# Editing a minibinder against a bacterial DUF6876 protein

A tryptophan in a surface loop, right beside a proline, marked this site on a bacterial DUF6876 domain-containing protein. The site continued across a helix bearing aromatic and polar side chains to a strand and another loop. An 85-residue minibinder spanned these features.

Target sequence: MTINREQLVQELETNLPHFTGTESYTNLRYPWLRSRFLLTDGTKYLAETANAFWLMDSIASHQTNHKVAAEPFQVWKLAVDEKRQAVLTCADGNETVLVHQEIPYTDFPLSEIALYAEQSDYLDGRVVMLTSEY

Starting binder sequence: MITFRNMPPLDVVFEMIDILAESGERRAVALWRPEDDGPIVAVLLRENDDGTYDVRFAAFDPETDSLDDVERSESELWRTYRRPR

Modelled complex:
């Protein structure tokens, strides 16, 4: 299936705000994590539609950093410039930057996205969600 | 076989892509140890016809030289990376 970038951007912008909660969780199994890494309906949709499982893998990889793993609530942001260069950042809820990762090139269709990664003792895992799903 | 240590998996994938570009091969396997005392991860990379890459992460058992076969869904076996470079 061939869909141009403009159509993909419009689909994402139209549909992402409708994810305001989740009915299910999708467990992405990572051999380096001892607990679950869970996508909501919204972040599963994002990963599938934007071909952005690499973004989820990137967030998961930074959980091996003890300063990141110790934060029960993480704010992840991806910012993409007009040259398709990007920066992935993680902050705690108080604007302390824990991760700054430069990405030389990405096809990610939106100029920015923000995600929350919240530890859930009940689900025994970290839940990655859209900000609209919080 | 190449072993990466103390690197994020995205950096591992970037290095493997560079190796493929230099060799002309479309597939690569490398080992990755995120933590010194943790599991060894096999990172499998294959180039798709559209220039994206499929990536699979699996636990590697050095005693049996085998991959851990715990999960079989498509989303758990292979993930498609868009070229960030």
């Amino acid at each position: 299936m061939t869909i141009n970038r403009e159509q993909l951007v419009q689909e994402l912008e139209t549909n992402l705000p409708h994810f305001t909660g989740t009915e299910s969780y999708t467990n992405l199994r990572y051999p380096w994590l001892r607990s679950r890494f869970l996508l909501t309906d919204g972040t599963k949709y994002l990963a599938e539609t934007a071909n952005a499982f690499w973004l989820m893998d990137s967030i998961a990889s930074h959980q091996t950093n003890h300063k990141v793993a110790a934060e029960p609530f993480q704010v992840w942001k991806l910012a993409v410039d007009e040259k398709r260069q990007a920066v992935l950042t993680c902050a705690d809820g108080n604007e302390t930057v824990l991760v700054h990762q430069e990405i030389p090139y990405t096809d990610f269709p939106l100029s920015e996205i923000a995600l929350y990664a919240e530890q859930s003792d009940y689900l025994d895992g970290r839940v990655v969600m859209l900000t609209s799903e919080y | 076989m190449i072993t990466f240590r103390n690197m994020p998996p995205l950096d591992v994938v970037f290095e493997m892509i560079d190796i493929l570009a230099e060799s002309g091969e479309r597939r690569a396997v490398a080992l990755w140890r995120p933590e010194d005392d943790g599991p060894i991860v096999a990172v499998l990379l294959r180039e798709n016809d559209d220039g994206t890459y499929d990536v699979r992460f699996a636990a590697f058992d050095p005693e049996t030289d085998s991959l851990d076969d715990v999960e079989r869904s498509e989303s758990e076996l292979w993930r498609t990376y868009r070229r960030p470079r």

All structures here were modeled, so every effect on binding is a prediction, not a measurement. Each trial was compared with the parent sequence, meaning the best design up to that point.

## The binder's strands and the target's Trp32 and Asp57

Consider first F57P with Y81W, which was predicted to weaken binding greatly. In the parent sequence, the binder's Phe57 lay against the target's Pro31, Trp32 and Asp57. Its Tyr81 rested on the target's Trp54 and hydrogen-bonded to Asp57. The variant could not be placed reliably on the target. Proline removes an aromatic face and disrupts a strand's backbone hydrogen bonding, while tryptophan lacks tyrosine's hydroxyl, so either edit could have been responsible.

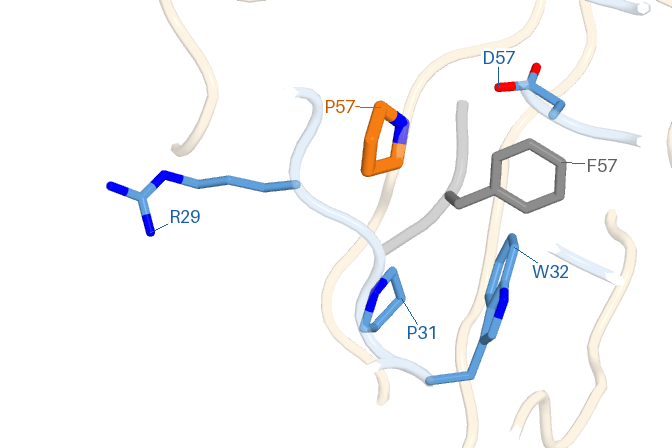
F57P overlaid on the parent pose, with the old side chain gray, the new one orange, and the target's Arg29, Pro31, Trp32 and Asp57 blue. Dashes in these pictures mark polar contacts in a single prediction; the description keeps to bonds found in a majority of the models.

The second trial assessed E76S with T80D, and the variant was predicted to bind less strongly than the parent sequence. The binder's Glu76, in a loop, had no consistent target contact, and Thr80, in the fifth strand, only grazed the target's Asn51 and Trp54. No dependable pose emerged, and such sparse contacts do not explain why. Aspartate suits strands less well than threonine does, which may have mattered.

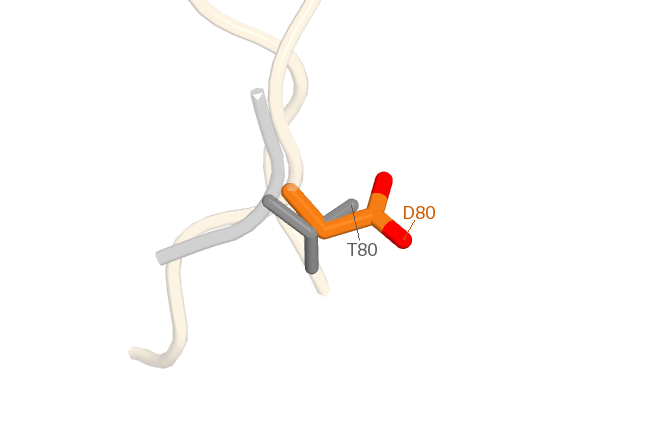
T80D, with no target residue near enough to be drawn.

With A59G and Y81H in place, the target was modeled as less well engaged. Position 59, in the binder's fourth strand, brushed the target's Pro31 both before and after. The binder's His81 still met the target's Trp54 but lost the hydrogen bond to Asp57, perhaps because the shorter side chain could not reach. Glycine might also have loosened its strand, so the two effects could not be separated.

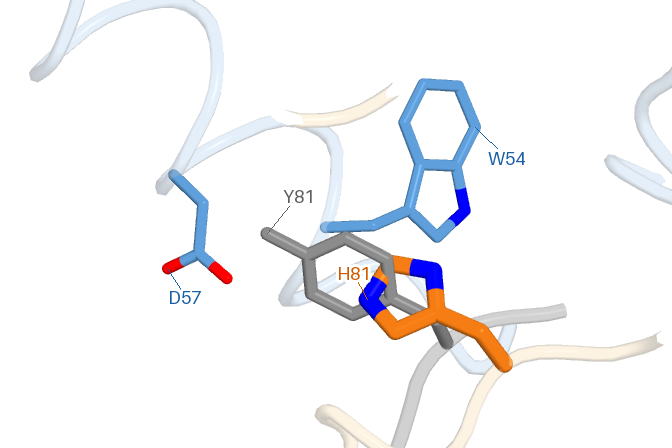
Y81H beside the target's Trp54 and Asp57.

With V41I and F57A, the binder was expected to bind far less tightly. Its Val41 and Phe57, on the third and fourth strands, had together covered the target's Pro31 and Trp32. The variant's placement was uncertain. Isoleucine adds just one carbon, probably too little to make up for a whole phenyl ring, although it might also have caused crowding of its own.

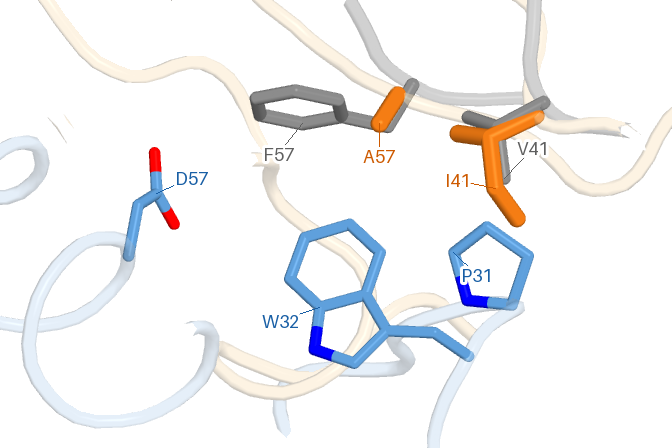
F57A and V41I overlaid on the parent pose near the target's Pro31, Trp32 and Asp57.

## The target's central helix and its surroundings

For the R79E variant, predicted affinity declined steeply. The binder's Arg79, in the fifth strand, had lain along the target's Phe53 and formed a salt bridge with Asp57. With glutamate there, the model found no trustworthy arrangement. Reversing the charge probably turned an attraction to the target's carboxylate into a repulsion.

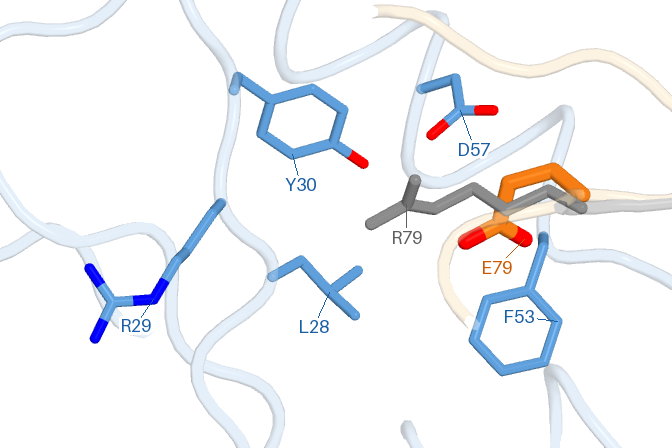
R79E overlaid on the parent pose near the target's Tyr30, Phe53 and Asp57.

Now consider R79L, which also greatly worsened predicted binding. Leucine could in principle offer the target's Phe53 a nonpolar surface, as the stem of arginine had, but it cannot pair with Asp57. The complex was again poorly defined. Because leucine is uncharged, this suggested that avoiding repulsion was not enough.

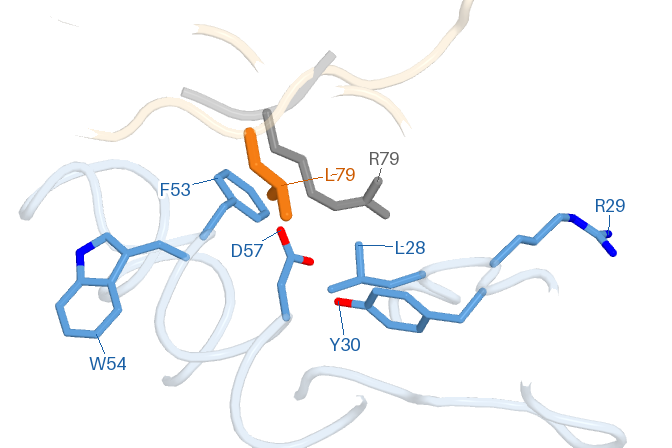
R79L overlaid on the parent pose near the target's Phe53, Trp54 and Asp57.

Next came R79V with R83L, a variant predicted to bind much less strongly than the parent sequence. Valine suits a strand, but it is short and has no charge to offer the target's Asp57. The binder's Arg83, in the terminal loop, had made only glancing contact with the target's Tyr105. No reliable pose was obtained. The edit at position 79 was the likelier cause, given the earlier trials, though R83L was not tested alone.

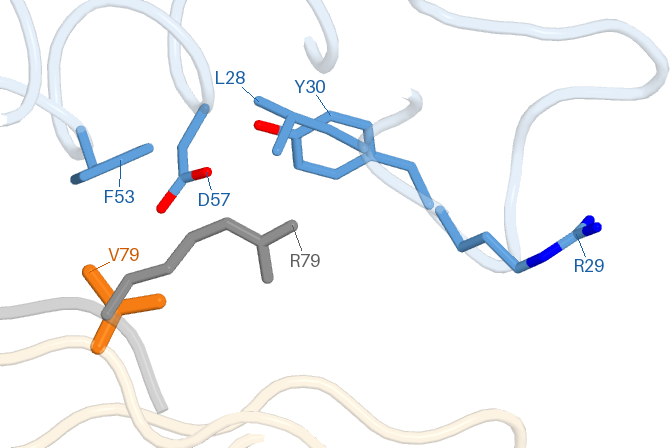
R79V near the target's Tyr30, Phe53 and Asp57.

With P9R in place, modeled engagement of the target was far poorer. The binder's Pro9, at the start of its first helix, had nestled against the target's Trp32 and Ser61. The arginine variant had no well-defined position on the target. A long, charged side chain was probably hard to accommodate in this close-fitting spot, even with the target's acidic Asp57 nearby.

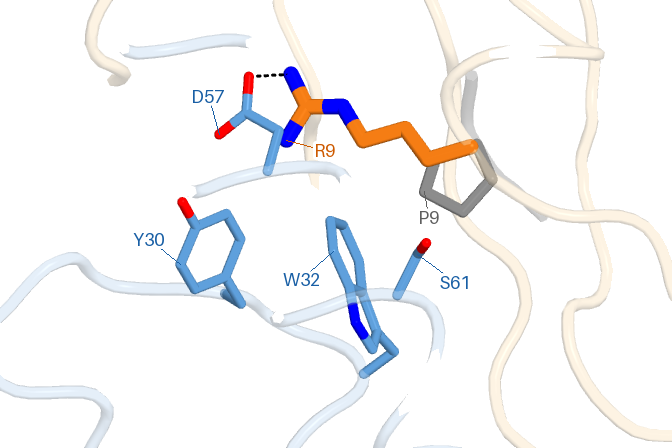
P9R among the target's Tyr30, Trp32, Asp57 and Ser61.

With R79Q, the binder was expected to bind much less tightly. Glutamine can donate hydrogen bonds, but it is neutral and shorter than arginine. The parent's contacts with the target's Phe53 and Asp57 gave way to an uncertain pose. Since acidic, nonpolar and neutral polar replacements had all fared badly, the position appeared to need arginine's reach and positive charge.

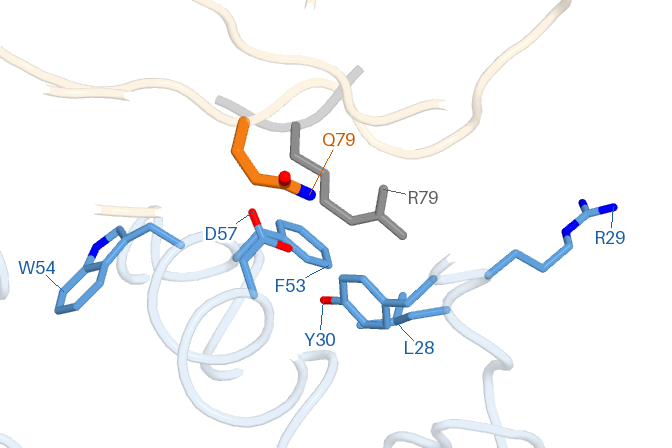
R79Q near the target's Phe53, Trp54 and Asp57.

For the variant carrying E71Q and Y81W, predicted affinity declined. The binder's Glu71, in its second helix, had formed a salt bridge with the target's Arg29, which neutral glutamine cannot do. Tryptophan at the binder's position 81 remained aromatic but lacked the hydroxyl that had bonded to the target's Asp57. The model could not settle on a pose, and either loss might have contributed.

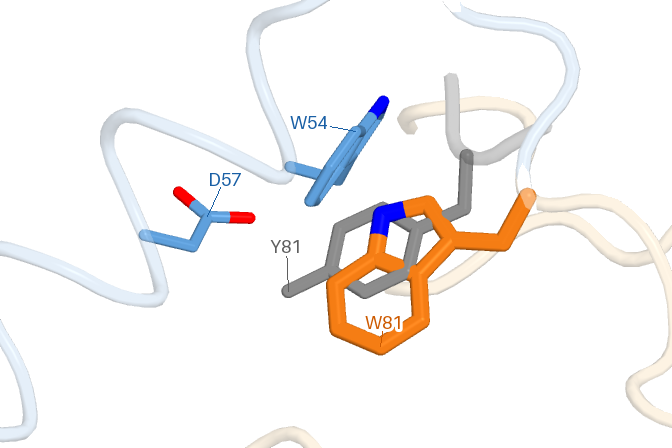
Y81W beside the target's Trp54 and Asp57.

## The binder's first helix and the rim of the site

Consider P9V, which was predicted to improve binding greatly. Where the binder's proline had touched the target's Trp32 and Ser61, valine sat against Asp57 and Ser61 and made a backbone hydrogen bond to Ser61. The binder's Leu10 also gained contact with the target's Ser58, while its Arg82 lost a salt bridge with Asp107.

Proline has no backbone NH, so replacing it frees a hydrogen-bond donor. Arginine had offered that donor too, which suggested that the benefit also required a compact side chain able to sit close to the target's helix. P9V was carried forward in the new parent sequence.

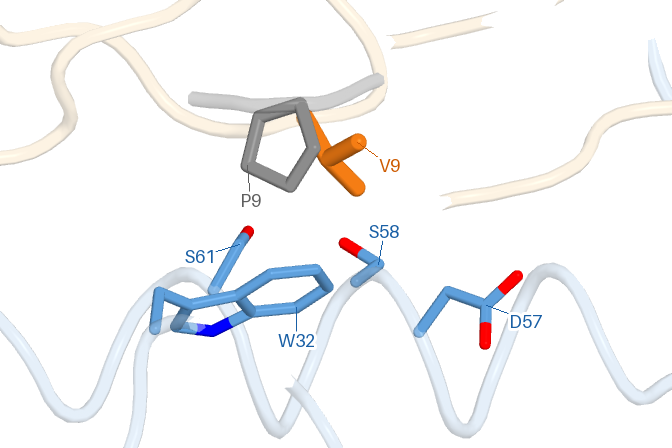
P9V among the target's Trp32, Asp57, Ser58 and Ser61.

When F14R and R82V were assessed together, the variant was predicted to bind about as strongly as the parent sequence. The binder's Phe14, in the first helix, had covered the target's Ile103 and Pro104, whereas arginine met only Pro104. Position 82, in the terminal loop, traded contact with the target's Asn51 for contact with Asp107, and the binder's Pro84 left Tyr105. This rim seemed tolerant, although opposing effects could have canceled. Neither edit was kept.

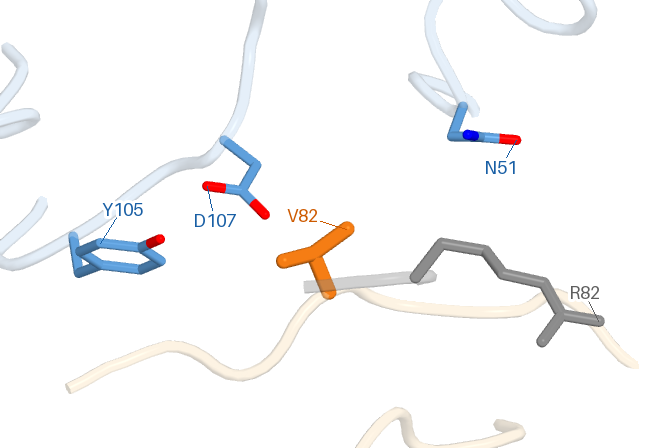
R82V near the target's Asn51, Tyr105 and Asp107.

With F14L and E35M in place, the target was modeled as about equally well engaged. The binder's smaller Leu14 kept contact with the target's Pro104 but not Ile103. Met35, in a binder loop, lay against the target's Thr64 as glutamate had, while the binder's Leu10 lost its contact with Ser58. Neither the ring at position 14 nor the charge at position 35 appeared essential. The parent sequence was retained.

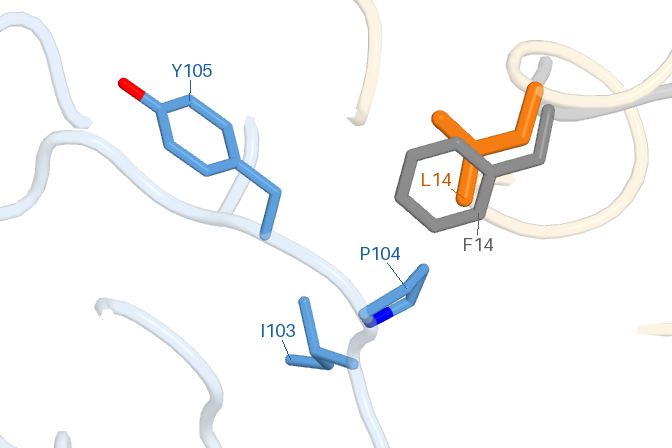
F14L facing the target's Ile103, Pro104 and Tyr105.

With F14D and R33Q, the binder was expected to bind more tightly. Its Asp14 only skimmed the target's Pro104, and position 33, in the second strand, had no lasting target contact before or after. Elsewhere, the binder's Val9 gained contact with the target's Ser58, and its Arg82 left Asn51 and recovered the salt bridge with Asp107. The binder's Phe57 lost contact with the target's Asp57.

The contacts of the edited residues do not explain the gain. Both edits made the binder more negative and may have shifted how it sat, but neither could be credited alone. Both joined P9V in the parent sequence.

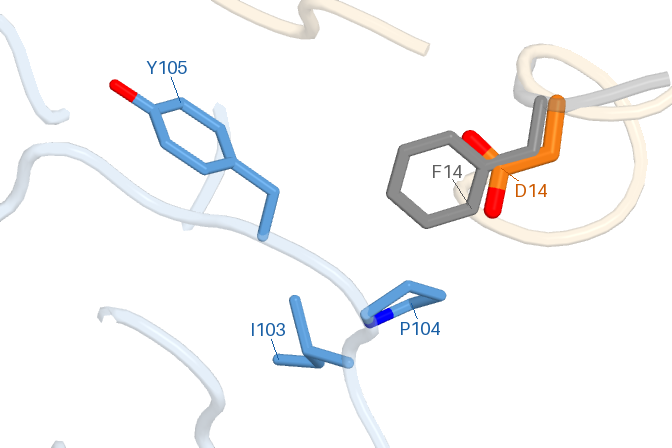
F14D facing the target's Ile103, Pro104 and Tyr105.

For the variant with E35Q and E47D, predicted affinity held roughly steady. The binder's Gln35 touched the target's Thr64 more lightly than glutamate had, and position 47, in the third strand, had no regular target contact in either form. The binder's Tyr81 also lost some contact with the target's Asp57. As with methionine earlier, removing the charge at position 35 seemed to matter little. These edits were not carried forward.

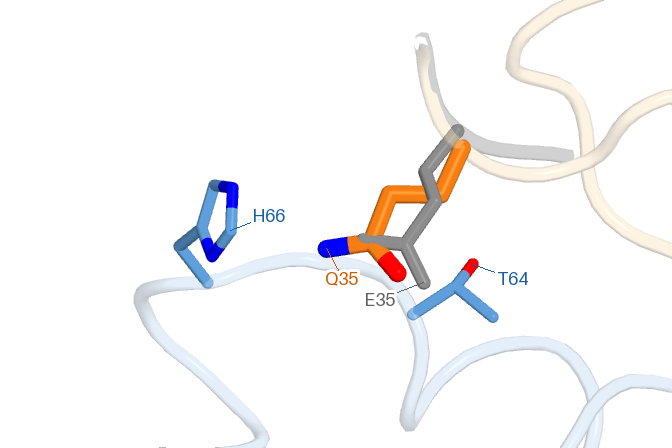
E35Q near the target's Thr64 and His66.

## The surface around the target's Trp54

Consider L10H with R79F, which sharply worsened predicted binding. The binder's Leu10, in the first helix, had fitted among the target's Trp54, Ser58 and Ile103, but the flatter, more polar histidine kept only Ile103. The binder's Phe79 still met the target's Phe53 but lost Asp57 and the salt bridge. Contacts from the binder's Val9 to Ser58 and from its Tyr81 to Asp57 also dropped away. The result fitted a need for charge at position 79, leaving the share of L10H unknown.

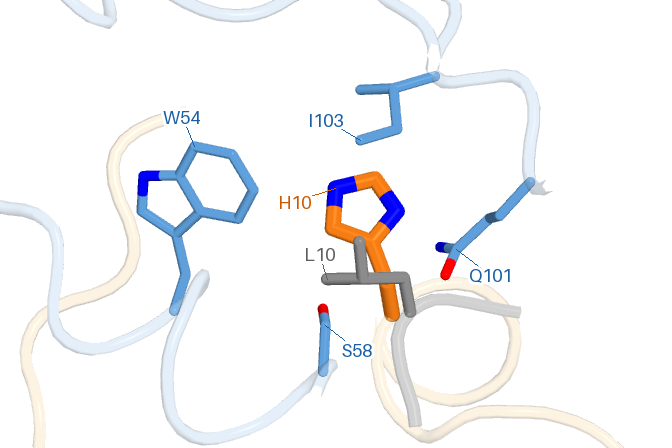
L10H among the target's Trp54, Ser58, Gln101 and Ile103.

The Y81D variant was assessed next and was predicted to bind far less strongly than the parent sequence. The binder's Asp81 still touched the target's Trp54 but lost both the contact and the hydrogen bond with Asp57. The binder's Arg79 also parted from Asp57, breaking that salt bridge, and its Val9 left Ser58, although its Phe57 regained contact with Asp57. Replacing an aromatic hydrogen-bond donor with a carboxylate probably repelled the target's acid and disturbed the neighboring arginine.

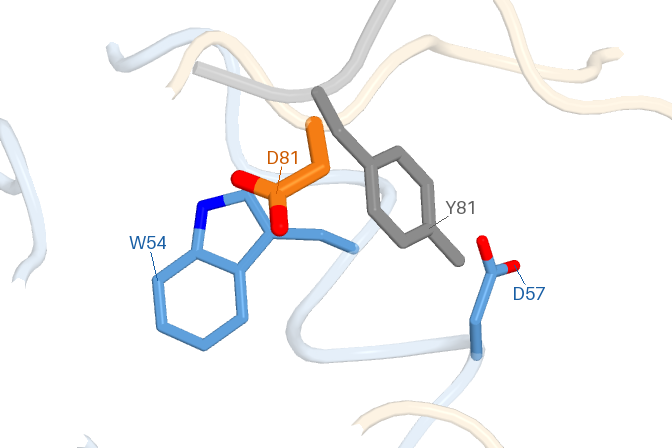
Y81D beside the target's Trp54 and Asp57.

## What this target wants from a binder

The best design carried P9V, F14D and R33Q. It had a confidently modeled interface and was predicted to bind far better than the starting binder.

Final binder sequence: MITFRNMPVLDVVDEMIDILAESGERRAVALWQPEDDGPIVAVLLRENDDGTYDVRFAAFDPETDSLDDVERSESELWRTYRRPR

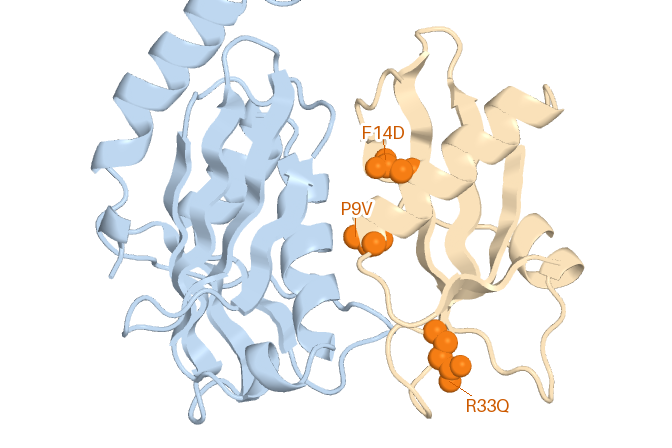
The final complex, with the target pale blue, the binder pale orange, and side chains that differ from the start shown as orange spheres.

The predictions favored giving the target's Asp57 two partners: arginine at binder position 79 for a salt bridge, and tyrosine at position 81 for a hydrogen bond. These side chains also covered the target's Phe53 and Trp54. At binder position 9, the models favored compact valine, with its backbone free to bond to the target's Ser61.

Nonpolar cover from the binder's Leu10 over the target's Trp54 and Ile103, and from its Val41 and Phe57 over Pro31 and Trp32, also appeared worth keeping, though these positions were edited only in pairs. Binder positions 14, 35 and 82 seemed more permissive, with Asp14 favored in the company of Gln33.

The predictions argued against acidic side chains at binder positions 79 and 81, neutral substitutes for Arg79, a long, charged residue at position 9, and probably any edit that strips the aromatic ring from the binder's position 57.